# Antibody substitutions at a helical site on FlgK

A glutamate projects from a helix of the bacterial flagellar hook-associated protein FlgK, and the starting antibody Fv meets it with its CDR-H2 loop. The nearby target surface mixes polar side chains with methionines, a proline and aromatic rings.

Target sequence: MISSVNSTVSALQAYKTQMAVTSNNVANVNTEGFKKSKASLKEGNNGEVQVDVNRVNTPGHRYQELEDDKLVTKETSNVDLAEEFPQMMTTQHAYEANMKVLQAHDQILGTTLDILG

Starting Fv: VH: DVQLVESGGGLVQPGGSRKLSCAASGFTFDDYPMHWVRQAPEMGLEWVAYISLLGLRKYYGDTVKGRFTISRDNPKNTLFLQMTSLRSEDTAMYYCARQYDHVPGVPGGFDYWGQGTSVTVSS VL: NIMLTQSPSSLAVSAGERVTMSCKSTQSLYYSNYGRNFLAWYQQKPGQSPKLLIYWASTRASGVPDRFTGSGSGTDFTLTINSVQPEDLAVYYCHQLYYLFTFGGGTKLEIK

Here is the predicted structure of the unmutated complex.
Amino acid sequence: MISSVNSTVSALQAYKTQMAVTSNNVANVNTEGFKKSKASLKEGNNGEVQVDVNRVNTPGHRYQELEDDKLVTKETSNVDLAEEFPQMMTTQHAYEANMKVLQAHDQILGTTLDILG
Amino acid sequence: DVQLVESGGGLVQPGGSRKLSCAASGFTFDDYPMHWVRQAPEMGLEWVAYISLLGLRKYYGDTVKGRFTISRDNPKNTLFLQMTSLRSEDTAMYYCARQYDHVPGVPGGFDYWGQGTSVTVSS
Amino acid sequence: NIMLTQSPSSLAVSAGERVTMSCKSTQSLYYSNYGRNFLAWYQQKPGQSPKLLIYWASTRASGVPDRFTGSGSGTDFTLTINSVQPEDLAVYYCHQLYYLFTFGGGTKLEIK
């Protein structure tokens, strides 16, 4: 799993982005018409971890509401908090496990990495 | 042998504060998420708080949110629960519990529990 | 929030009998990415801390006797004790770990 400091640092940055995407989804659970995003990891050209953030266009729940005596179609957010939480738990665990590896590596080399959140 | 030992309970007046401790031994403490769970006399279990491996993520039950703070000191293998603005309904046995993740980050359950420390909130 | 409803709240049986108790969730506990239900069962004997029996709805924890069986998926879960022993006197709790970590109200098992 750990081959170099660079690979671990890029993985941490990717997990941090994944957690930020999940936090943004949660913050918009009640935002009309909001479409959640998903952060996917992939291997880069030099073995680094890259993050690809894509919008998920699955429809929310659609409903009609009277506004100014006209029926207007509205749509809930497509965020499901119960689905976001298990994803957050997995990502959080991976982030902190890799942070522990960097902290142990830093203690051996006598340097401090400025990536702790 | 995995062991979790709570301490710091006792009698406290309403509105008071109390800090509980849980000493862990027999396992690599910072490899596990940790929890506090409480049980009022003659009642069921109530989940109180969660803390991630390094303490970077914390969650609380609705009844304690804003009043209780979970923390951990990984070098000292110790989990804490800082309680403030205590109410009579906070009277309970408080357990610390280790989360078992057979697959890392995929929760299984709480596989080890301490014996608990009693908190009584009374005038 | 996910609520768990356990039934019955209590029951009494003779040693050797088969016991079944129910846990129902207001939301599905099945997480498709791992193919697991995030539900656990605990036993709490009088004066003791809870003990993990079953995790992922049907996986028996280490050291738990074969008479304890967990089943179910989604919103409906069952704990079965195939041949109740006198030492099984306890309250049994279900627990979800899908969204936060809430417990059911418990089922008290007594042995006549």
């Amino acid at each position: 799993m750990i081959s170099s400091v660079n690979s671990t640092v890029s993985a941490l940055q990717a997990y941090k982005t994944q957690m930020a995407v999940t936090s943004n989804n949660v913050a918009n659970v009640n935002t009309e018409g909001f479409k959640k995003s998903k952060a996917s990891l992939k291997e880069g050209n030099n073995g680094e971890v890259q993050v690809d953030v894509n919008r998920v266009n699955t429809p929310g729940h659609r409903y009609q509401e009277l506004e100014d005596d006209k029926l207007v179609t509205k749509e809930t957010s497509n965020v499901d908090l119960a689905e976001e939480f298990p994803q957050m738990m997995t990502t959080q665990h991976a982030y902190e496990a890799n942070m522990k590896v960097l902290q142990a590596h830093d203690q051996i080399l006598g340097t401090t990495l400025d990536i702790l959140g | 042998d995995v062991q979790l030992v709570e301490s710091g309970g006792g009698l406290v007046q309403p509105g008071g504060s109390r800090k509980l401790s849980c000493a862990a031994s027999g396992f690599t403490f910072d490899d596990y998420p940790m929890h506090w769970v409480r049980q009022a006399p003659e009642m069921g279990l109530e989940w109180v708080a969660y803390i991630s491996l390094l303490g970077l993520r914390k969650y609380y039950g609705d009844t304690v949110k804003g009043r209780f703070t979970i923390s951990r000191d990984n070098p000292k293998n110790t989990l804490f629960l800082q309680m403030t603005s205590l109410r009579s309904e906070d009277t309970a046995m408080y357990y610390c519990a280790r989360q078992y993740d057979h697959v890392p980050g995929v929760p299984g359950g709480f596989d080890y529990w301490g014996q608990g420390t009693s908190v009584t909130v009374s005038s | 929030n996910i609520m768990l409803t356990q039934s019955p709240s209590s029951l009494a049986v003779s040693a050797g009998e088969r016991v079944t108790m129910s846990c129902k969730s207001t939301q599905s506990l099945y997480y498709s990415n791992y193919g697991r239900n995030f539900l656990a069962w605990y036993q709490q004997k009088p004066g003791q801390s809870p003990k993990l029996l079953i995790y992922w709805a049907s996986t028996r924890a280490s050291g738990v006797p074969d008479r304890f069986t967990g089943s179910g998926s989604g919103t409906d879960f069952t704990l079965t004790i195939n041949s109740v022993q006198p030492e099984d006197l306890a309250v049994y709790y279900c627990h979800q770990l899908y969204y936060l970590f809430t417990f059911g109200g418990g089922t008290k098992l007594e042995i006549k």

All structures and binding outcomes here come from computational predictions of the interface, and none has been checked by experiment. Binder residues carry the prefix VH or VL, and residues without a prefix belong to FlgK. Numbering is sequential along each chain and follows no antibody scheme. Each variant is made from, and compared with, the best design so far, called the template.

In the starting model, VH S52 and the backbones of VH L53 and VH L54 hydrogen-bond to the glutamate, E96. VH D30 and VH D31 form salt bridges with K100, while the VL loops cover L81, A82, F85 and P86.

## CDR-H2 and the surface around E96

If the binder is given VH Y50→G + VH L56→F + VH G105→D, it will likely bind the target far worse. In the template, VH Y50 rests against M89, VH L56 lies on Y95 and E96, and VH G105 grazes M89, T90 and H93. The variant has no reliable pose, so its contacts cannot explain the loss. Removing a ring from beside the methionine is one possible cause.

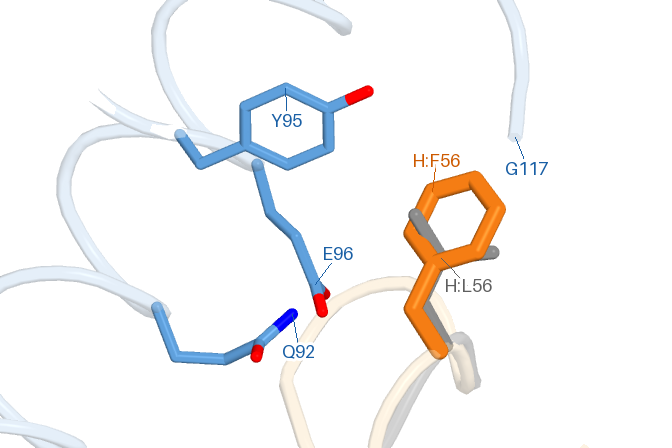
VH L56→F, laid onto the template's pose near Q92, Y95 and E96, with the old side chain gray, the new one orange and target residues blue. The close-ups each come from a single predicted structure, whose polar contacts are dashed; the text follows the consensus of the predictions, so the two can differ.

VH R57→W + VH F110→L + VL Y99→L, when compared with the template, produces tighter predicted binding. VH R57 lay against M88 and hydrogen-bonded to Q92, whereas the tryptophan spreads over M19, Q92, Y95 and E96. The backbones of VH G55 and VH L56 gain hydrogen bonds to E96. VL L99 keeps F85 but gives up L81 and A82, and VH position 110 has no stable target contact either way. The broad indole plausibly suits this partly nonpolar patch and settles the loop, although its effect is not isolated. All three substitutions are carried forward.

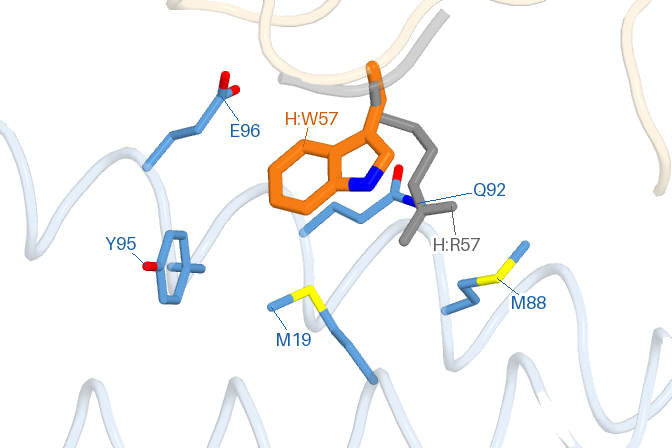
VH R57→W with target residues M19, M88, Q92, Y95 and E96.

The VH S52→N + VH L54→D + VL L100→Y variant's affinity probably sinks far below the template's in the model. VH N52 still hydrogen-bonds to E96, and VL Y100 still touches F85. However, VH D54 trades the leucine's contacts with M99 and K100 for a negative charge beside E96, and the backbone bonds from VH L53, VH G55 and VH L56 to that glutamate disappear. Repulsion between the carboxylates is a likely contributor.

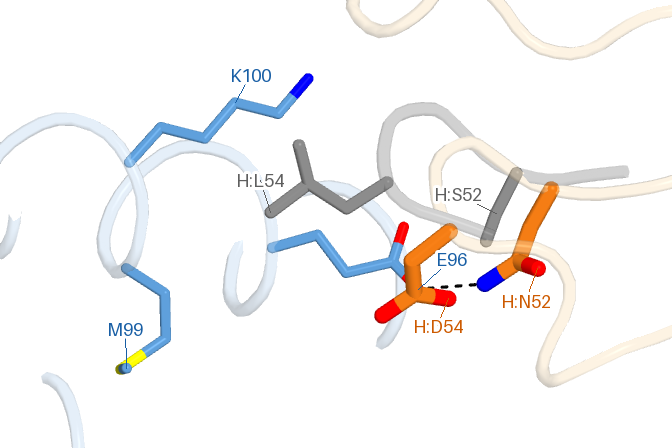
VH L54→D + VH S52→N with target residues E96, M99 and K100.

## CDR-L1 and the VH loops along the helix

With VL Y34→F, binding to the target holds about steady, per model. Both rings lie against T90, which suggests that the hydroxyl adds little in this setting. The template keeps its tyrosine.

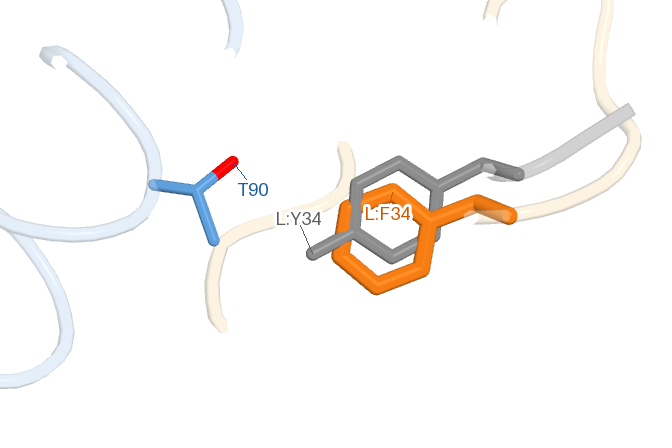
VL Y34→F beside target residue T90.

If the binder is given VH Y50→D + VH L53→V + VL Y34→F, it is expected to bind far worse. The template uses VH Y50 against M89, VH L53 against H93 and E96, and VL Y34 against T90, but the variant cannot be placed with confidence. Because the VL substitution is neutral alone, suspicion falls on the VH pair. Aspartate is a poor partner for methionine, and valine has less reach than leucine.

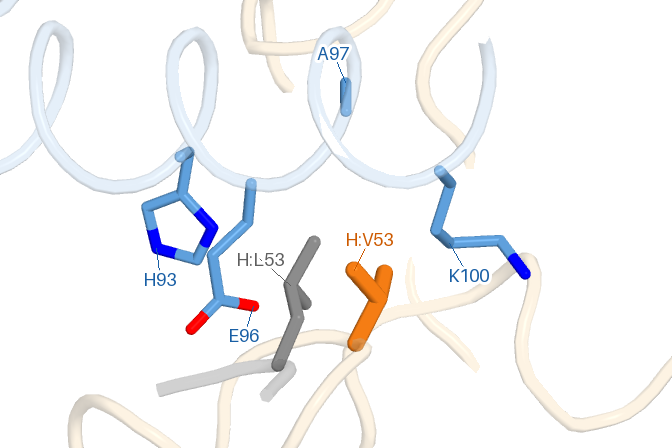
VH L53→V with target residues H93, E96, A97 and K100.

VH G55→R + VH G105→H + VL Q27→M produces much looser predicted binding than the template. Both glycines lose their backbone hydrogen bonds on substitution, VH G55 to E96 and VH G105 to T90, and VL L100 leaves F85. New contacts do form, including VH H105 on H93, A94 and A97, and VL M27 on A82. The added packing apparently fails to repay what is lost.

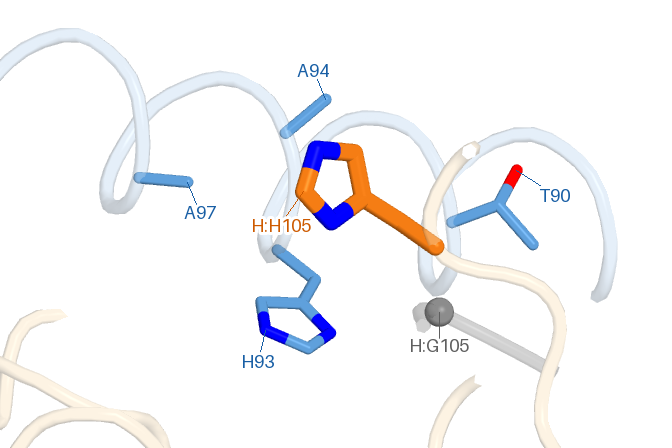
VH G105→H with target residues T90, H93, A94 and A97.

The VH G55→H + VH W57→L + VL Y31→W variant's predicted affinity sinks far below the template's. No dependable pose emerges, leaving only the old contacts as a guide. The substitutions replace a glycine bonded to E96, shrink the ring system spanning M19 and Y95, and remove a tyrosine that covers P86 and hydrogen-bonds to Q87. Any of these could contribute.

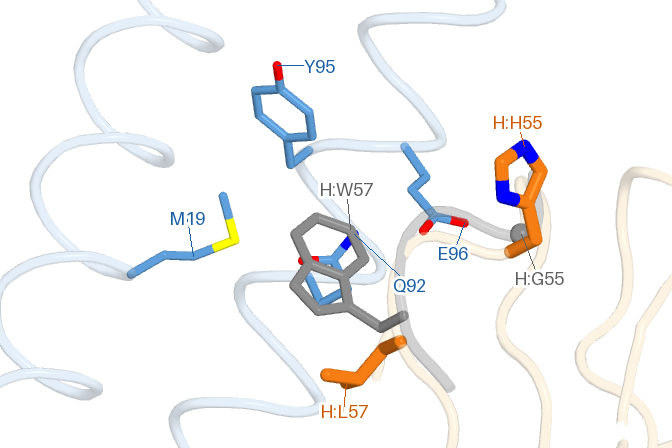
VH W57→L + VH G55→H with target residues M19, Q92, Y95 and E96.

With VH G55→A + VL Y31→L + VL Y34→A, binding drops, per model. VH A55 only brushes E96, without the glycine's backbone bond. VL L31 keeps P86 but loses the hydrogen bonds to Q87, VL A34 falls short of T90, and VL L100 slips off F85. That even alanine lacks the E96 bond suggests the turn needs a backbone shape that glycine adopts most easily, though the VL losses may also matter.

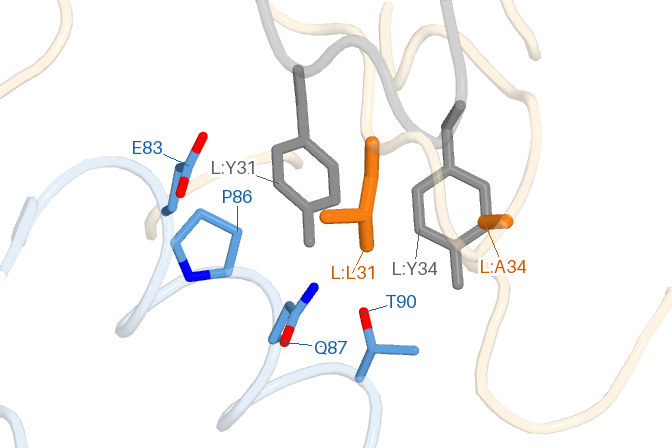
VL Y31→L + VL Y34→A with target residues E83, P86, Q87 and T90.

## The A82 to Q87 patch and CDR-H2

If the binder is given VL Y98→T, it is predicted to bind the target better. The tyrosine covered A82 and P86 and hydrogen-bonded to the A82 backbone, while threonine touches only A82. The gains appear in CDR-L1: VL Y31 meets E83, VL S32 hydrogen-bonds to it, and VL F38 reaches P86, although VL Y34 leaves T90. The smaller side chain seems to let the neighbouring loop move in. This variant becomes the template.

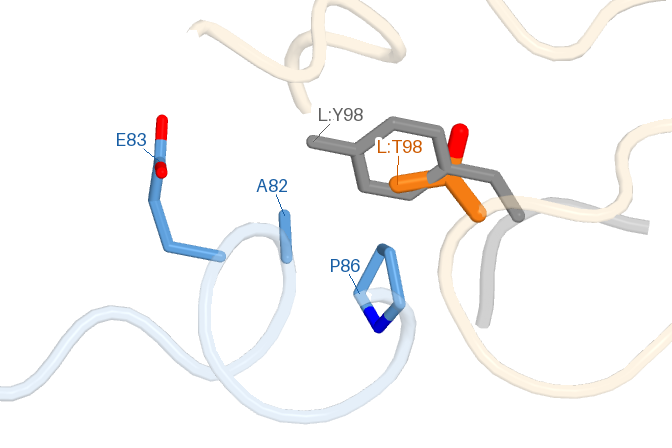
VL Y98→T with target residues A82, E83 and P86.

VH Y50→E + VH L54→F + VL S32→G, when compared with the new template, produces much looser modelled binding. The substitutions put a charge where a ring met M89, enlarge the side chain lying on E96 and K100, and delete the hydroxyl bonded to E83. The variant's placement is too uncertain to show which change is responsible.

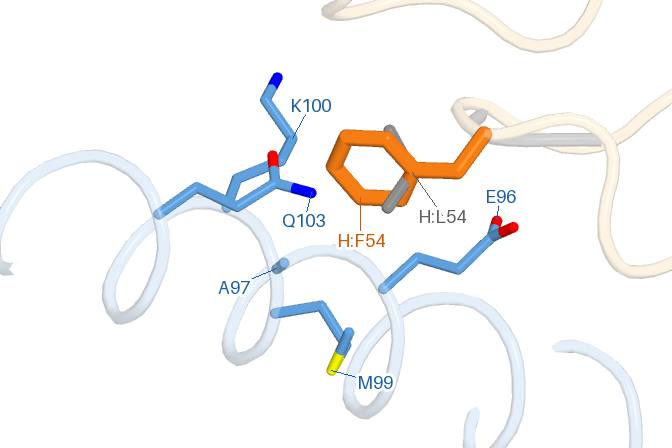
VH L54→F, laid onto the template's pose near E96, A97, M99, K100 and Q103.

The VH G55→L + VL F38→I + VL F101→L variant's computed affinity falls far below the template's. Beforehand, VH G55 bonds to E96, and the rings of VL F38 and VL F101 sit against P86 and F85 respectively. No trustworthy pose shows the new contacts. The result fits a need for glycine in the turn, but losing the aromatic rings could also explain it.

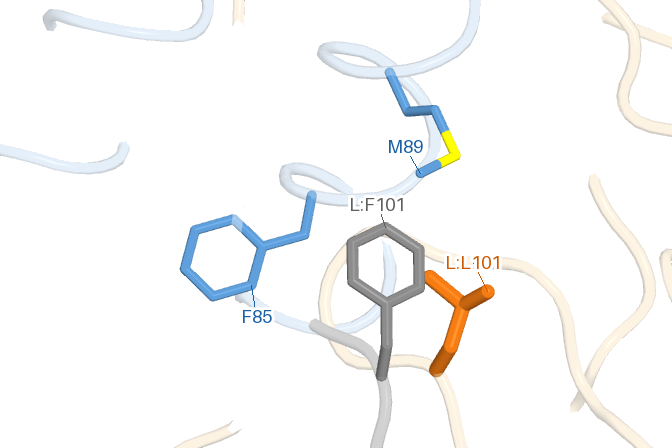
VL F101→L with target residues F85 and M89.

With VL Y31→V + VL L100→W + VL F101→Y, binding rises, per model. VL V31 keeps E83 and P86 while giving up the hydrogen bond to Q87. VL W100 and VL Y101 both stay on F85, although VH Y59 loses touch with it. VL S32 gains a backbone hydrogen bond to E83, and VL Y34 now lies on P86 and bonds to its backbone. More aromatic surface around F85 and a closer fit of CDR-L1 are both plausible causes. The three substitutions enter the template together.

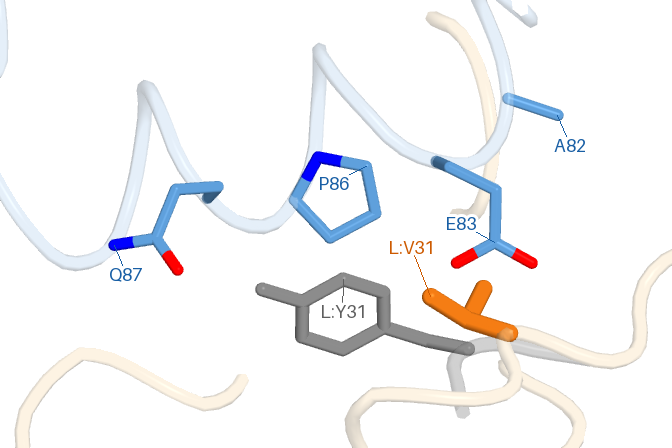
VL Y31→V with target residues A82, E83, P86 and Q87.

## The partners of E96 and K100, and the VL edge

If the binder is given VH D30→F + VH S52→H + VH L53→N, it is expected to bind far worse. In the template, VH D30 pairs with K100, VH S52 hydrogen-bonds to E96, and VH L53 lies across H93 and E96. The model finds no convincing arrangement for the variant. Phenylalanine cannot form the salt bridge, histidine may crowd the glutamate, and asparagine offers less nonpolar surface, but these effects cannot be separated.

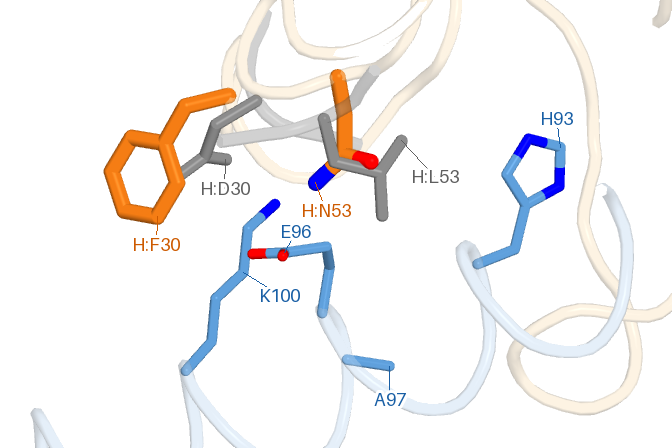
VH L53→N + VH D30→F with target residues H93, E96, A97 and K100.

VH L54→D alone, when compared with the template, produces much looser predicted binding. The leucine lies against E96 and K100 while its backbone bonds to E96, and with aspartate there is no reliable pose. This substitution is therefore enough to cause a large loss without the two that accompanied it earlier. A carboxylate here probably repels E96 and sacrifices nonpolar contact, despite the positive charge of K100 nearby.

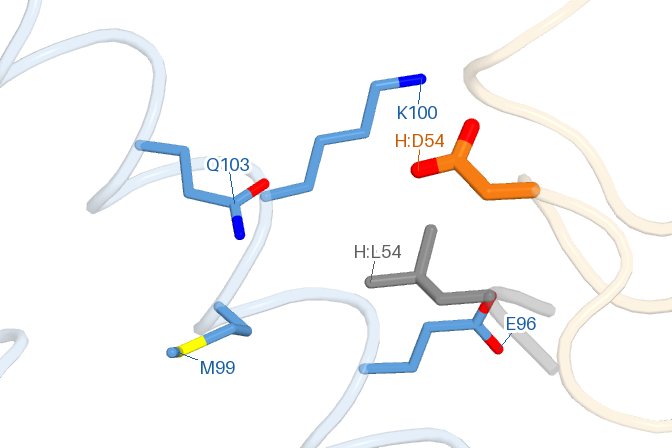
VH L54→D with target residues E96, M99, K100 and Q103.

The VH S52→L + VL N33→K + VL T98→I variant's affinity is predicted to sink far below the template's. VH L52 presses against Q92 and E96 but cannot supply the serine's hydrogen bond. VL K33 gains a bond to Q87, which the asparagine only skimmed, and VL I98 contacts P86 in place of A82. Meanwhile VL V31 leaves E83, and the backbone-mediated bonds of VL S32 with E83 and VL Y34 with P86 are lost. The new contacts apparently do not offset the missing polar ones.

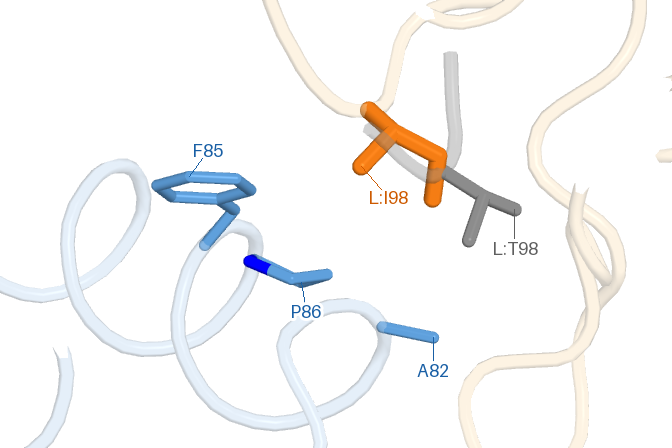
VL T98→I with target residues A82, F85 and P86.

## The whole interface

The best design carries VH R57→W + VH F110→L + VL Y31→V + VL Y98→T + VL Y99→L + VL L100→W + VL F101→Y. Its interface is modelled with confidence, and its predicted binding is far better than that of the starting Fv.

Final Fv: VH: DVQLVESGGGLVQPGGSRKLSCAASGFTFDDYPMHWVRQAPEMGLEWVAYISLLGLWKYYGDTVKGRFTISRDNPKNTLFLQMTSLRSEDTAMYYCARQYDHVPGVPGGLDYWGQGTSVTVSS VL: NIMLTQSPSSLAVSAGERVTMSCKSTQSLYVSNYGRNFLAWYQQKPGQSPKLLIYWASTRASGVPDRFTGSGSGTDFTLTINSVQPEDLAVYYCHQLTLWYTFGGGTKLEIK

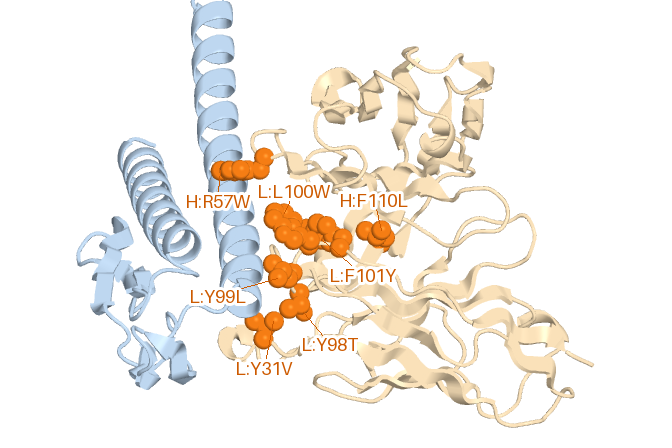
The final complex, with FlgK pale blue, the binder pale orange and side chains that differ from the start as orange spheres.

The predictions favor a binder that cradles E96 with a small hydrogen-bonding side chain at VH 52 and the backbone of VH 53 to 56. They favor leucines at VH 53, 54 and 56, glycine at VH 55, and a broad aromatic at VH 57 reaching M19 and Y95. Acidic residues at VH 30 and 31 pair with K100, while VH D101 and the backbone of VH G105 bond to H93 and T90. On the VL side, the preferred arrangement has aromatics at VL 100 and 101 against F85 and compact side chains at VL 31 and 98. It also places serine at VL 32 for E83 and rings at VL 34 and 38 over P86.

The predictions most clearly disfavor aspartate at VH 54. Every variant replacing VH Y50, VH S52, VH L53, VH G55 or VH G105 also fares worse, though always alongside other substitutions. Above all, they argue against adding packing at the cost of the hydrogen bonds around E96.